Side-chain changes in a nanobody designed against QueF

The target is the NADPH-dependent 7-cyano-7-deazaguanine reductase QueF of a gammaproteobacterium, possibly just one domain: MDSHPLSLSIEPEEEADVTEELSTSLFRSLCPVTSQPDWATIYIRYKGNKINHKSLLKYLLSYRNHQGFHEECVERIFSDILQRIRIDELFVRANFLRRGGIEINPVRVTPGNSPEIIREIRQ

The starting binder is a nanobody: QVQLVESGGGSVQAGGSLRLSCAASGYTDFLDTMGWFRQAPGKEREGVAALTVFNGSTYYADSVKGRFTVSLDNAKNTVYLQMNSLKPEDTALYYCAATEGIVRRRYGTPTYDYWGQGTQVTVSA

Predicted complex (target, then binder):
């Protein structure tokens, strides 16, 4: 059955503004049609209050049994971070490697991002 | 905390092969990426090869592509670097490095949290 990601787990660090580039390769969701696993590397770049990394990982791992299309997952991650953390600039990309080896790479960004936030992501 | 212990270094003639090992211990359940770096005397430390633990994706420096292979034994939490067709230019102290489930990056390049003490590789002409 579908499960809901733990958006409330996302926490800031105390009173620290940073620019960070983060990734994790431990992300998984389920295809809504076939229930097969969709594995991805999630890339997050942001400027704002520092995100507590353990809390972010807990949140991202909570997608493991969530049924969602690739773009919906990225949109939800983007929205949940913006709701929980004071963020000035945010970039979220997922590199999904399923579907016969074809990569599906949805992206969400805030308007007016600095060049550091939007630069090309190496795989 | 994660501890990394390298082994397998030594001396070999050009054209030879060596296999380096890096055993990880401690809280290893959330390791994301393990990699190999090297530093020759008078040079900056450089990335050699890396492997993403979960999906097996690999990266190689251009100078070692086709000669070196990185692999993982998940059951032993051990990453290997198979080095073939060794050249005198490969002489260096080789380090194992690892990062956790949230990887911090600088200009697209991973920042590694854990480092081994290094193992010497010497390739004579």
């Amino acid at each position: 059955m579908d499960s809901h990601p733990l958006s409330l787990s996302i926490e800031p660090e105390e009173e620290a503004d940073v620019t960070e580039e983060l990734s994790t390769s431990l992300f998984r969701s389920l295809c809504p049609v076939t229930s097969q696993p969709d594995w991805a590397t999630i890339y997050i770049r942001y400027k704002g209050n520092k995100i507590n990394h353990k809390s972010l990982l807990k949140y991202l791992l909570s997608y493991r049994n969530h049924q969602g299309f690739h773009e919906e997952c990225v949109e939800r991650i983007f929205s949940d971070i913006l709701q929980r953390i004071r963020i000035d600039e945010l970039f979220v990309r997922a590199n999904f490697l399923r579907r016969g080896g074809i990569e599906i790479n949805p992206v969400r960004v805030t308007p007016g991002n600095s060049p550091e936030i939007i630069r090309e992501i190496r795989q | 905390q994660v501890q990394l212990v390298e082994s397998g270094g030594g001396s070999v003639q050009a054209g030879g092969s060596l296999r380096l090992s890096c055993a990880a211990s401690g809280y290893t359940d959330f390791l994301d990426t393990m990699g190999w770096f090297r530093q020759a005397p008078g040079k900056e430390r450089e990335g050699v090869a890396a492997l993403t633990v979960f999906n097996g994706s690999t990266y190689y420096a251009d100078s070692v592509k086709g000669r070196f292979t990185v692999s993982l034994d998940n059951a032993k939490n051990t990453v290997y670097l198979q080095m073939n067709s060794l050249k005198p230019e490969d002489t260096a102290l080789y380090y194992c490095a690892a990062t956790e489930g949230i990887v911090r990056r600088r200009y697209g390049t991973p920042t590694y949290d854990y480092w081994g003490q290094g193992t010497q590789v010497t390739v004579s002409a």

Numbering runs sequentially along each chain, without an antibody scheme. The site centers on the target's strand from Glu21 to Thr24, the loop after it, and a helix bearing His53, Leu56, Leu57 and Leu61. The binder's CDR3 runs along the strand, CDR1 meets the loop, and CDR2 reaches target Trp39.

All structures and binding effects here come from computation, not experiment. Each round changes the parent, the best design so far, and is judged against it.

1. Q: Binder Arg106, in CDR3, only grazes target Glu21. What does Arg106Phe do? A: It is computed to be strongly unfavorable, leaving no reliable binding pose. So light a contact explains little, though losing a positive charge near an acidic residue may matter.

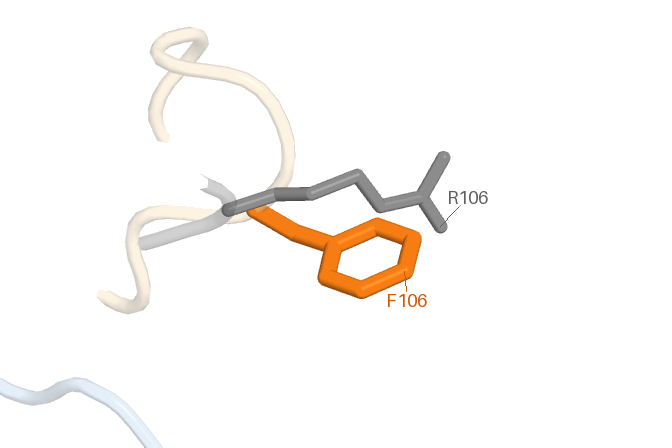
Arg106Phe, with no target residue near enough to draw; close-ups show old side chains in gray, new ones in orange and target residues in blue. Here and below, any dashes link polar atoms that lie close in one sampled model; only those that persist from model to model count as bonds in the text.

2. Q: Binder Thr109, in CDR3, has no lasting contact with the target. What comes of Thr109Arg? A: The change is computed to be strongly favorable and joins the parent. The binder shifts, but arginine makes no lasting contact either, so direct contacts do not explain the gain.

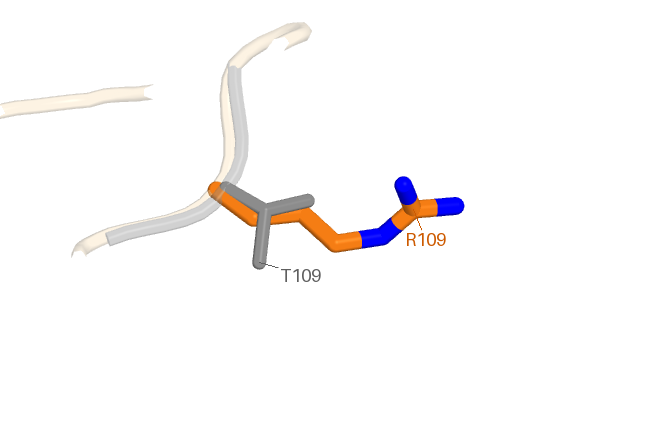
Thr109Arg, with no target residue near enough to draw.

3. Q: Binder Gly101, in CDR3, hydrogen-bonds through its backbone to target Thr24. How does Gly101Asn fare? A: It is computed to be very unfavorable. Asparagine keeps that bond and meets target Leu26 and Leu57, while the binder moves and its Asp32 gains a hydrogen bond to target Ser25. A polar amide may sit poorly between leucines.

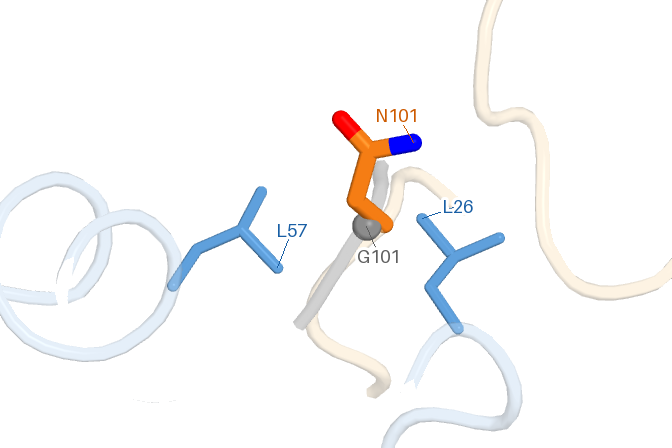
Gly101Asn with target Leu26 and Leu57.

4. Q: Binder Asp32, in CDR1, rests against target Ser25 and hydrogen-bonds to its backbone. What about the longer acid of Asp32Glu? A: This is computed to be unfavorable. Glutamate keeps those contacts and adds a hydrogen bond to target Thr24, and binder Phe30 reaches target Leu57. The extra length may force the accompanying shift in pose, offsetting the added contacts.

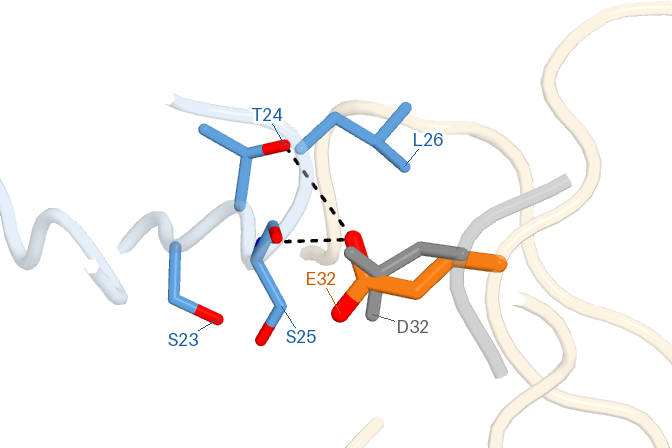
Asp32Glu with target Ser23, Thr24, Ser25 and Leu26.

5. Q: How does Asp32Thr, a small neutral replacement, fare at that contact with target Ser25? A: It is computed to be markedly unfavorable, with no dependable pose. Since glutamate costs less, a carboxylate accepting a backbone hydrogen bond probably matters here.

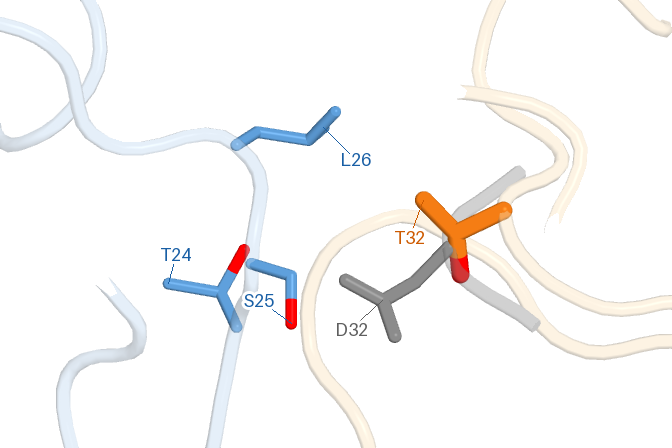
Asp32Thr with target Thr24, Ser25 and Leu26.

6. Q: In CDR3, the backbones of binder Gly101, Val103 and Gly108 bond to target Thr24, Ser23 and Glu21 respectively, and the valine also leans on Ser23. What follows from Gly101Phe, Val103Ala and Gly108Tyr together? A: The set is computed to be highly unfavorable and cannot be placed reliably. Rings replacing glycines could crowd the strand, but no single change can be blamed.

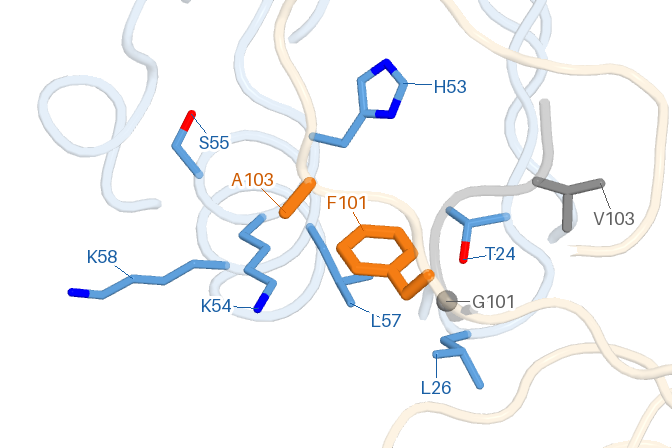
Gly101Phe and Val103Ala laid onto the parent's pose, with target residues including Thr24, Leu26, His53 and Leu57.

7. Q: What happens when Gly108Ser alone alters the binder residue whose backbone bonds to target Glu21? A: Even this small addition is computed to be strongly unfavorable. The pose moves, and serine holds no steady contact. The loop may need a backbone shape that glycine adopts most easily.

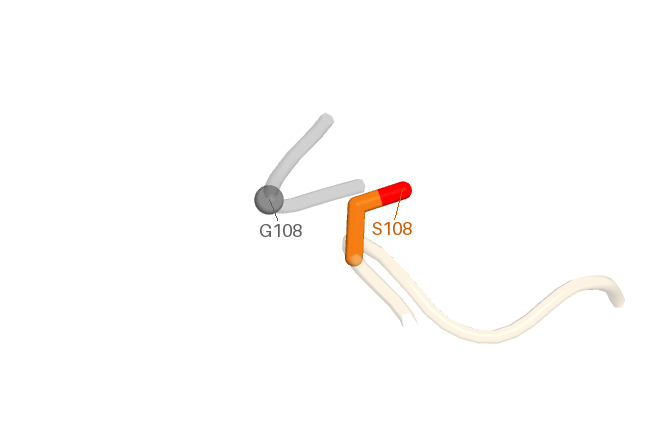
Gly108Ser, with the old binder laid onto the new pose and no target residue near enough to draw.

8. Q: Binder Arg105, in CDR3, pairs backbones with target Glu21, lies against Glu21 and Ser23, and hydrogen-bonds to Ser23. What does Arg105Asn do? A: Its effect is computed to be very unfavorable, and no trustworthy pose emerges. Asparagine could offer the same backbone, so the loss probably reflects arginine's reach and charge.

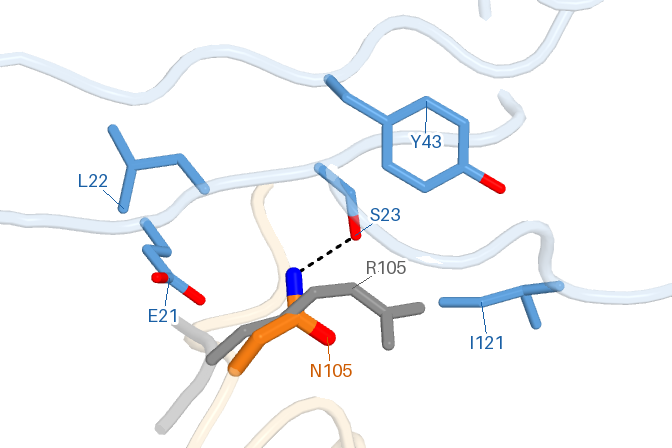
Arg105Asn with target Glu21, Leu22, Ser23, Tyr43 and Ile121.

9. Q: Binder Leu31 in CDR1 brushes target Leu26, and Phe54 in CDR2 covers Leu26 and Trp39. Ile102 in CDR3 nestles among target Leu22, Thr24, His53, Leu56 and Leu57. How do Leu31Glu, Phe54Trp and Ile102Val fare together? A: They are computed to be strongly unfavorable, with no settled pose. Added charge, a larger ring or a less completely filled pocket could each contribute.

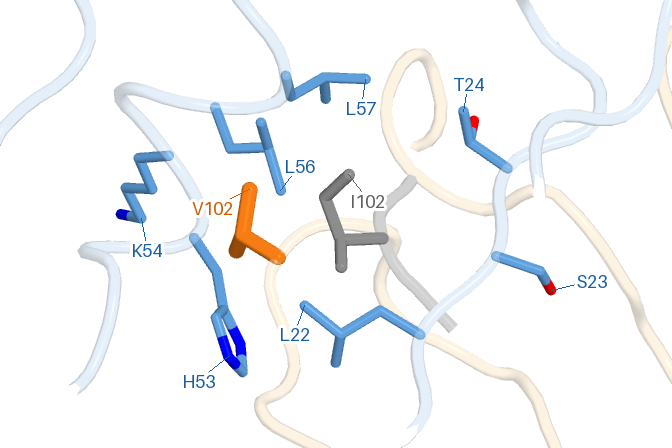
Ile102Val laid onto the parent's pose, with target residues including Leu22, Thr24, His53, Leu56 and Leu57.

10. Q: What does Ile102Asn alone do in that leucine-lined target pocket? A: The change is computed to be severely unfavorable, and the binder's placement becomes uncertain. Burying an amide probably costs its hydrogen bonds to water while giving up isoleucine's hydrophobic fit.

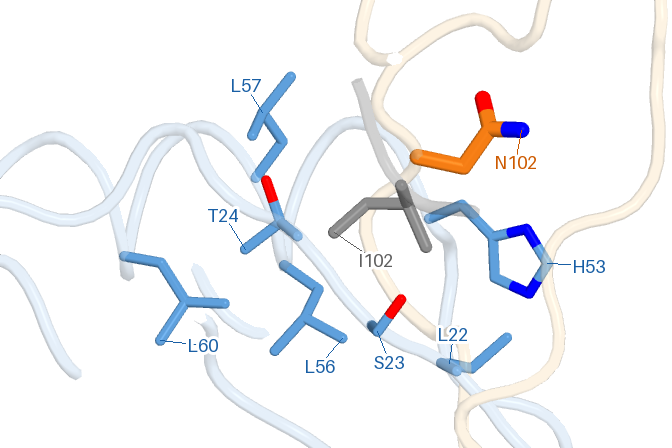
Ile102Asn laid onto the parent's pose, with target residues including Leu22, His53, Leu56, Leu57 and Leu60.

11. Q: Binder Gly108 bonds through its backbone to the acidic target Glu21. What comes of adding a positive charge with Gly108Lys? A: It is computed to be very unfavorable, without a reliable pose. As with serine, losing glycine's compactness or flexibility seems to be the problem.

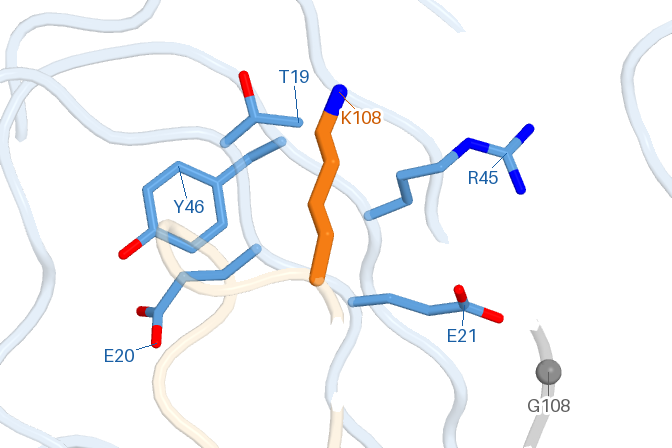
Gly108Lys laid onto the parent's pose, with target residues including Glu20, Glu21 and Arg45.

12. Q: Binder Asp32 holds target Ser25, Val103 pairs with Ser23, and Tyr107 in CDR3 skims Glu21. What about Asp32Gln, Val103Ala and Tyr107Arg together? A: The combination is computed to be strongly unfavorable. In a shifted pose, glutamine bonds to the backbones of target Ser23 and Ser25 and touches Thr24 and Leu26. Alanine keeps the backbone pairing but loses valine's packing, and arginine finds no steady partner. Losing the acid may contribute, but the effects cannot be separated.

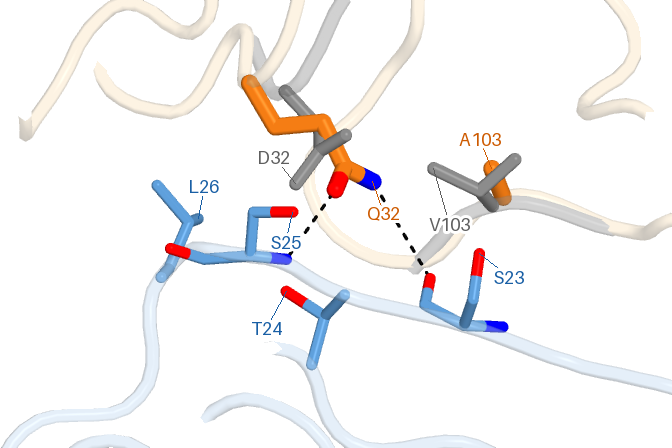
Asp32Gln and Val103Ala with target Ser23, Thr24, Ser25 and Leu26.

13. Q: Binder Leu31 brushes target Leu26, Phe54 meets Leu26 and Trp39, and Gly108 bonds to Glu21. How do Leu31Met, Phe54Tyr and Gly108Leu fare? A: Together they are computed to be highly unfavorable, giving no dependable pose. Replacing the glycine might suffice to explain this, so the other changes remain unjudged.

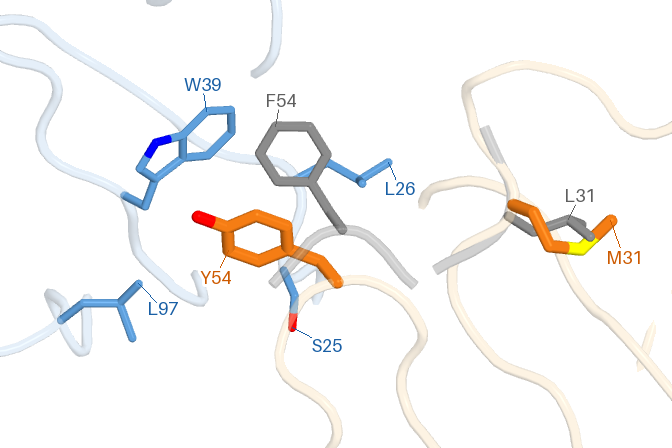
Phe54Tyr and Leu31Met with target Ser25, Leu26, Trp39 and Leu97.

14. Q: Binder Ile102 fills the target's pocket, Arg105 grips Glu21 and Ser23, and Tyr107 skims Glu21. What follows from Ile102Lys, Arg105Pro and Tyr107Phe? A: The trio is computed to be severely unfavorable, with no clear placement. Lysine would bring charge among leucines, and proline lacks the backbone NH used in strand pairing. Either could be responsible.

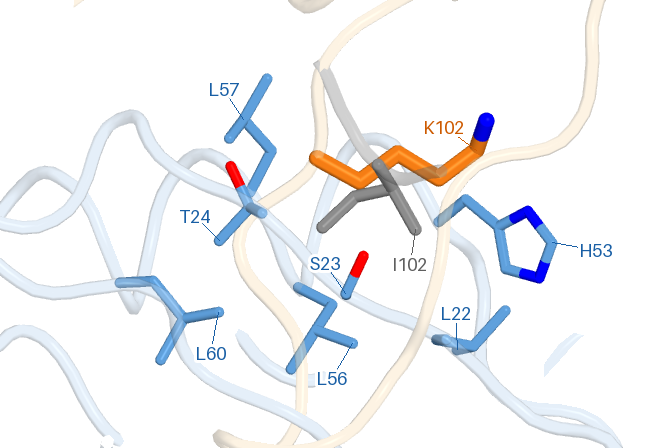
Ile102Lys laid onto the parent's pose, with target residues including Leu22, His53, Leu56 and Leu57.

15. Q: How does Gly108Arg fare at the binder's backbone bond to target Glu21? A: It is computed to be strongly unfavorable, and the pose is unresolved. Serine, lysine and arginine all lose on their own, which suggests a need for glycine itself.

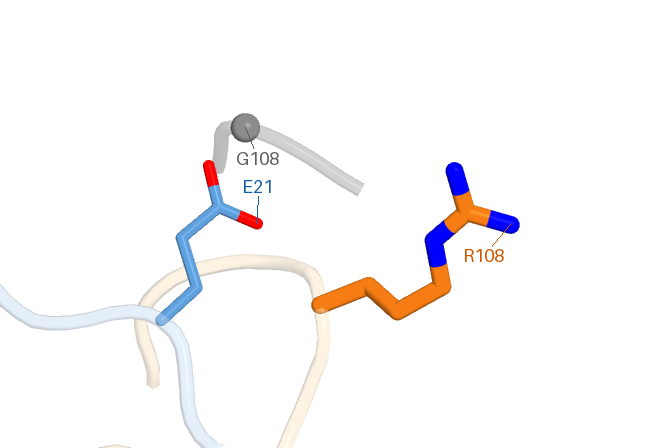
Gly108Arg laid onto the parent's pose, with target Glu21.

16. Q: Binder Phe54 covers target Leu26 and Trp39. In CDR3, Arg104 lies against target Leu22 and His53, while Pro110 has no lasting contact. What do Phe54Val, Arg104Leu and Pro110Ile do together? A: The set is computed to be favorable, and all three enter the parent. As the pose shifts, valine keeps phenylalanine's partners, leucine meets target Glu20 and Leu22, and isoleucine reaches target Ile121. Binder Tyr59 also gains contact with target Gln123. Broader nonpolar packing may explain the gain, though no single change can be credited.

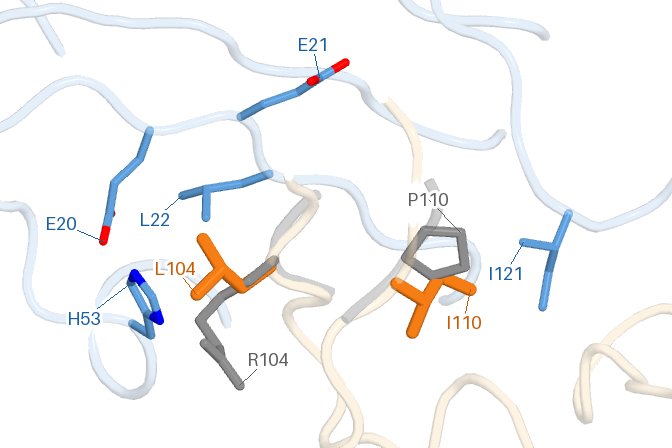
Arg104Leu and Pro110Ile with target Glu20, Glu21, Leu22, His53 and Ile121.

17. Q: Binder Arg105 still holds target Glu21 and Ser23, and now also hydrogen-bonds to the backbone of target Arg119. What comes of the charge-preserving Arg105Lys? A: It is computed to be unfavorable. Only the residue's backbone pairing with Glu21 survives, and binder Tyr59 loses target Gln123. Charge alone seems insufficient, probably because arginine's guanidinium can bridge partners that lysine's amine cannot.

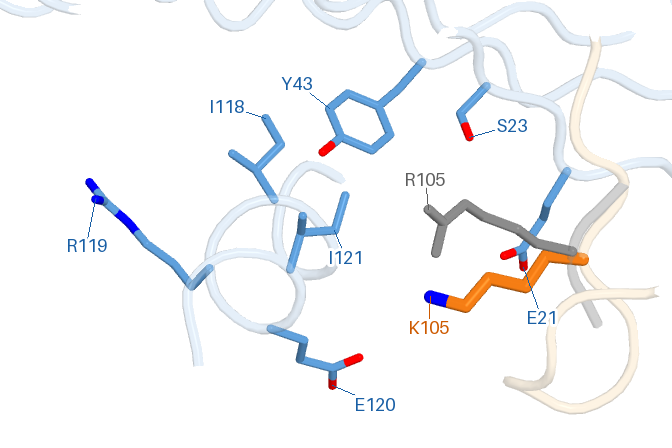
Arg105Lys with target residues including Glu21, Ser23, Arg119 and Ile121.

The best design comes from round 16 and carries Phe54Val, Arg104Leu, Thr109Arg and Pro110Ile. It is computed to be far more favorable than the start, with a confidently predicted interface.

Its sequence is: QVQLVESGGGSVQAGGSLRLSCAASGYTDFLDTMGWFRQAPGKEREGVAALTVVNGSTYYADSVKGRFTVSLDNAKNTVYLQMNSLKPEDTALYYCAATEGIVLRRYGRITYDYWGQGTQVTVSA

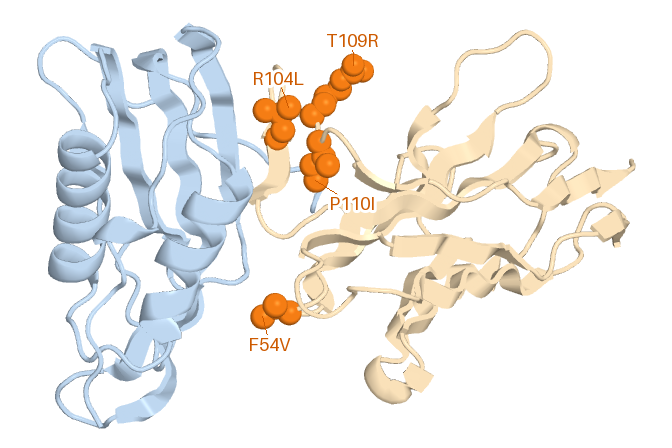
The final complex, with the target pale blue, the binder pale orange and side chains that differ from the start as orange spheres.

What does this target want? The predictions favor a CDR3 whose backbone follows the target's strand, with binder Gly101, Val103 and Arg105 bonding to Thr24, Ser23 and Glu21. Binder position 102 calls for a hydrophobic side chain, with isoleucine filling the pocket between strand and helix. Position 105 prefers arginine, which reaches target Ser23 and Arg119, and position 32 prefers the short acid aspartate against the backbone of target Ser25.

Around this core, the modelled interface is largely nonpolar: binder Phe30 meets target Leu26 and Leu61, and Tyr59 meets Ile121 and Gln123. Binder Val54, Leu104 and Ile110 are favored as a group, and Arg109 is favored despite having no steady contact.

The predictions argue against a polar residue at binder position 102, an amide at 101, phenylalanine at 106, and the tested substitutes for Asp32 and Arg105. They also argue against replacing Gly108, although its bond to target Glu21 is not among the final design's steady contacts.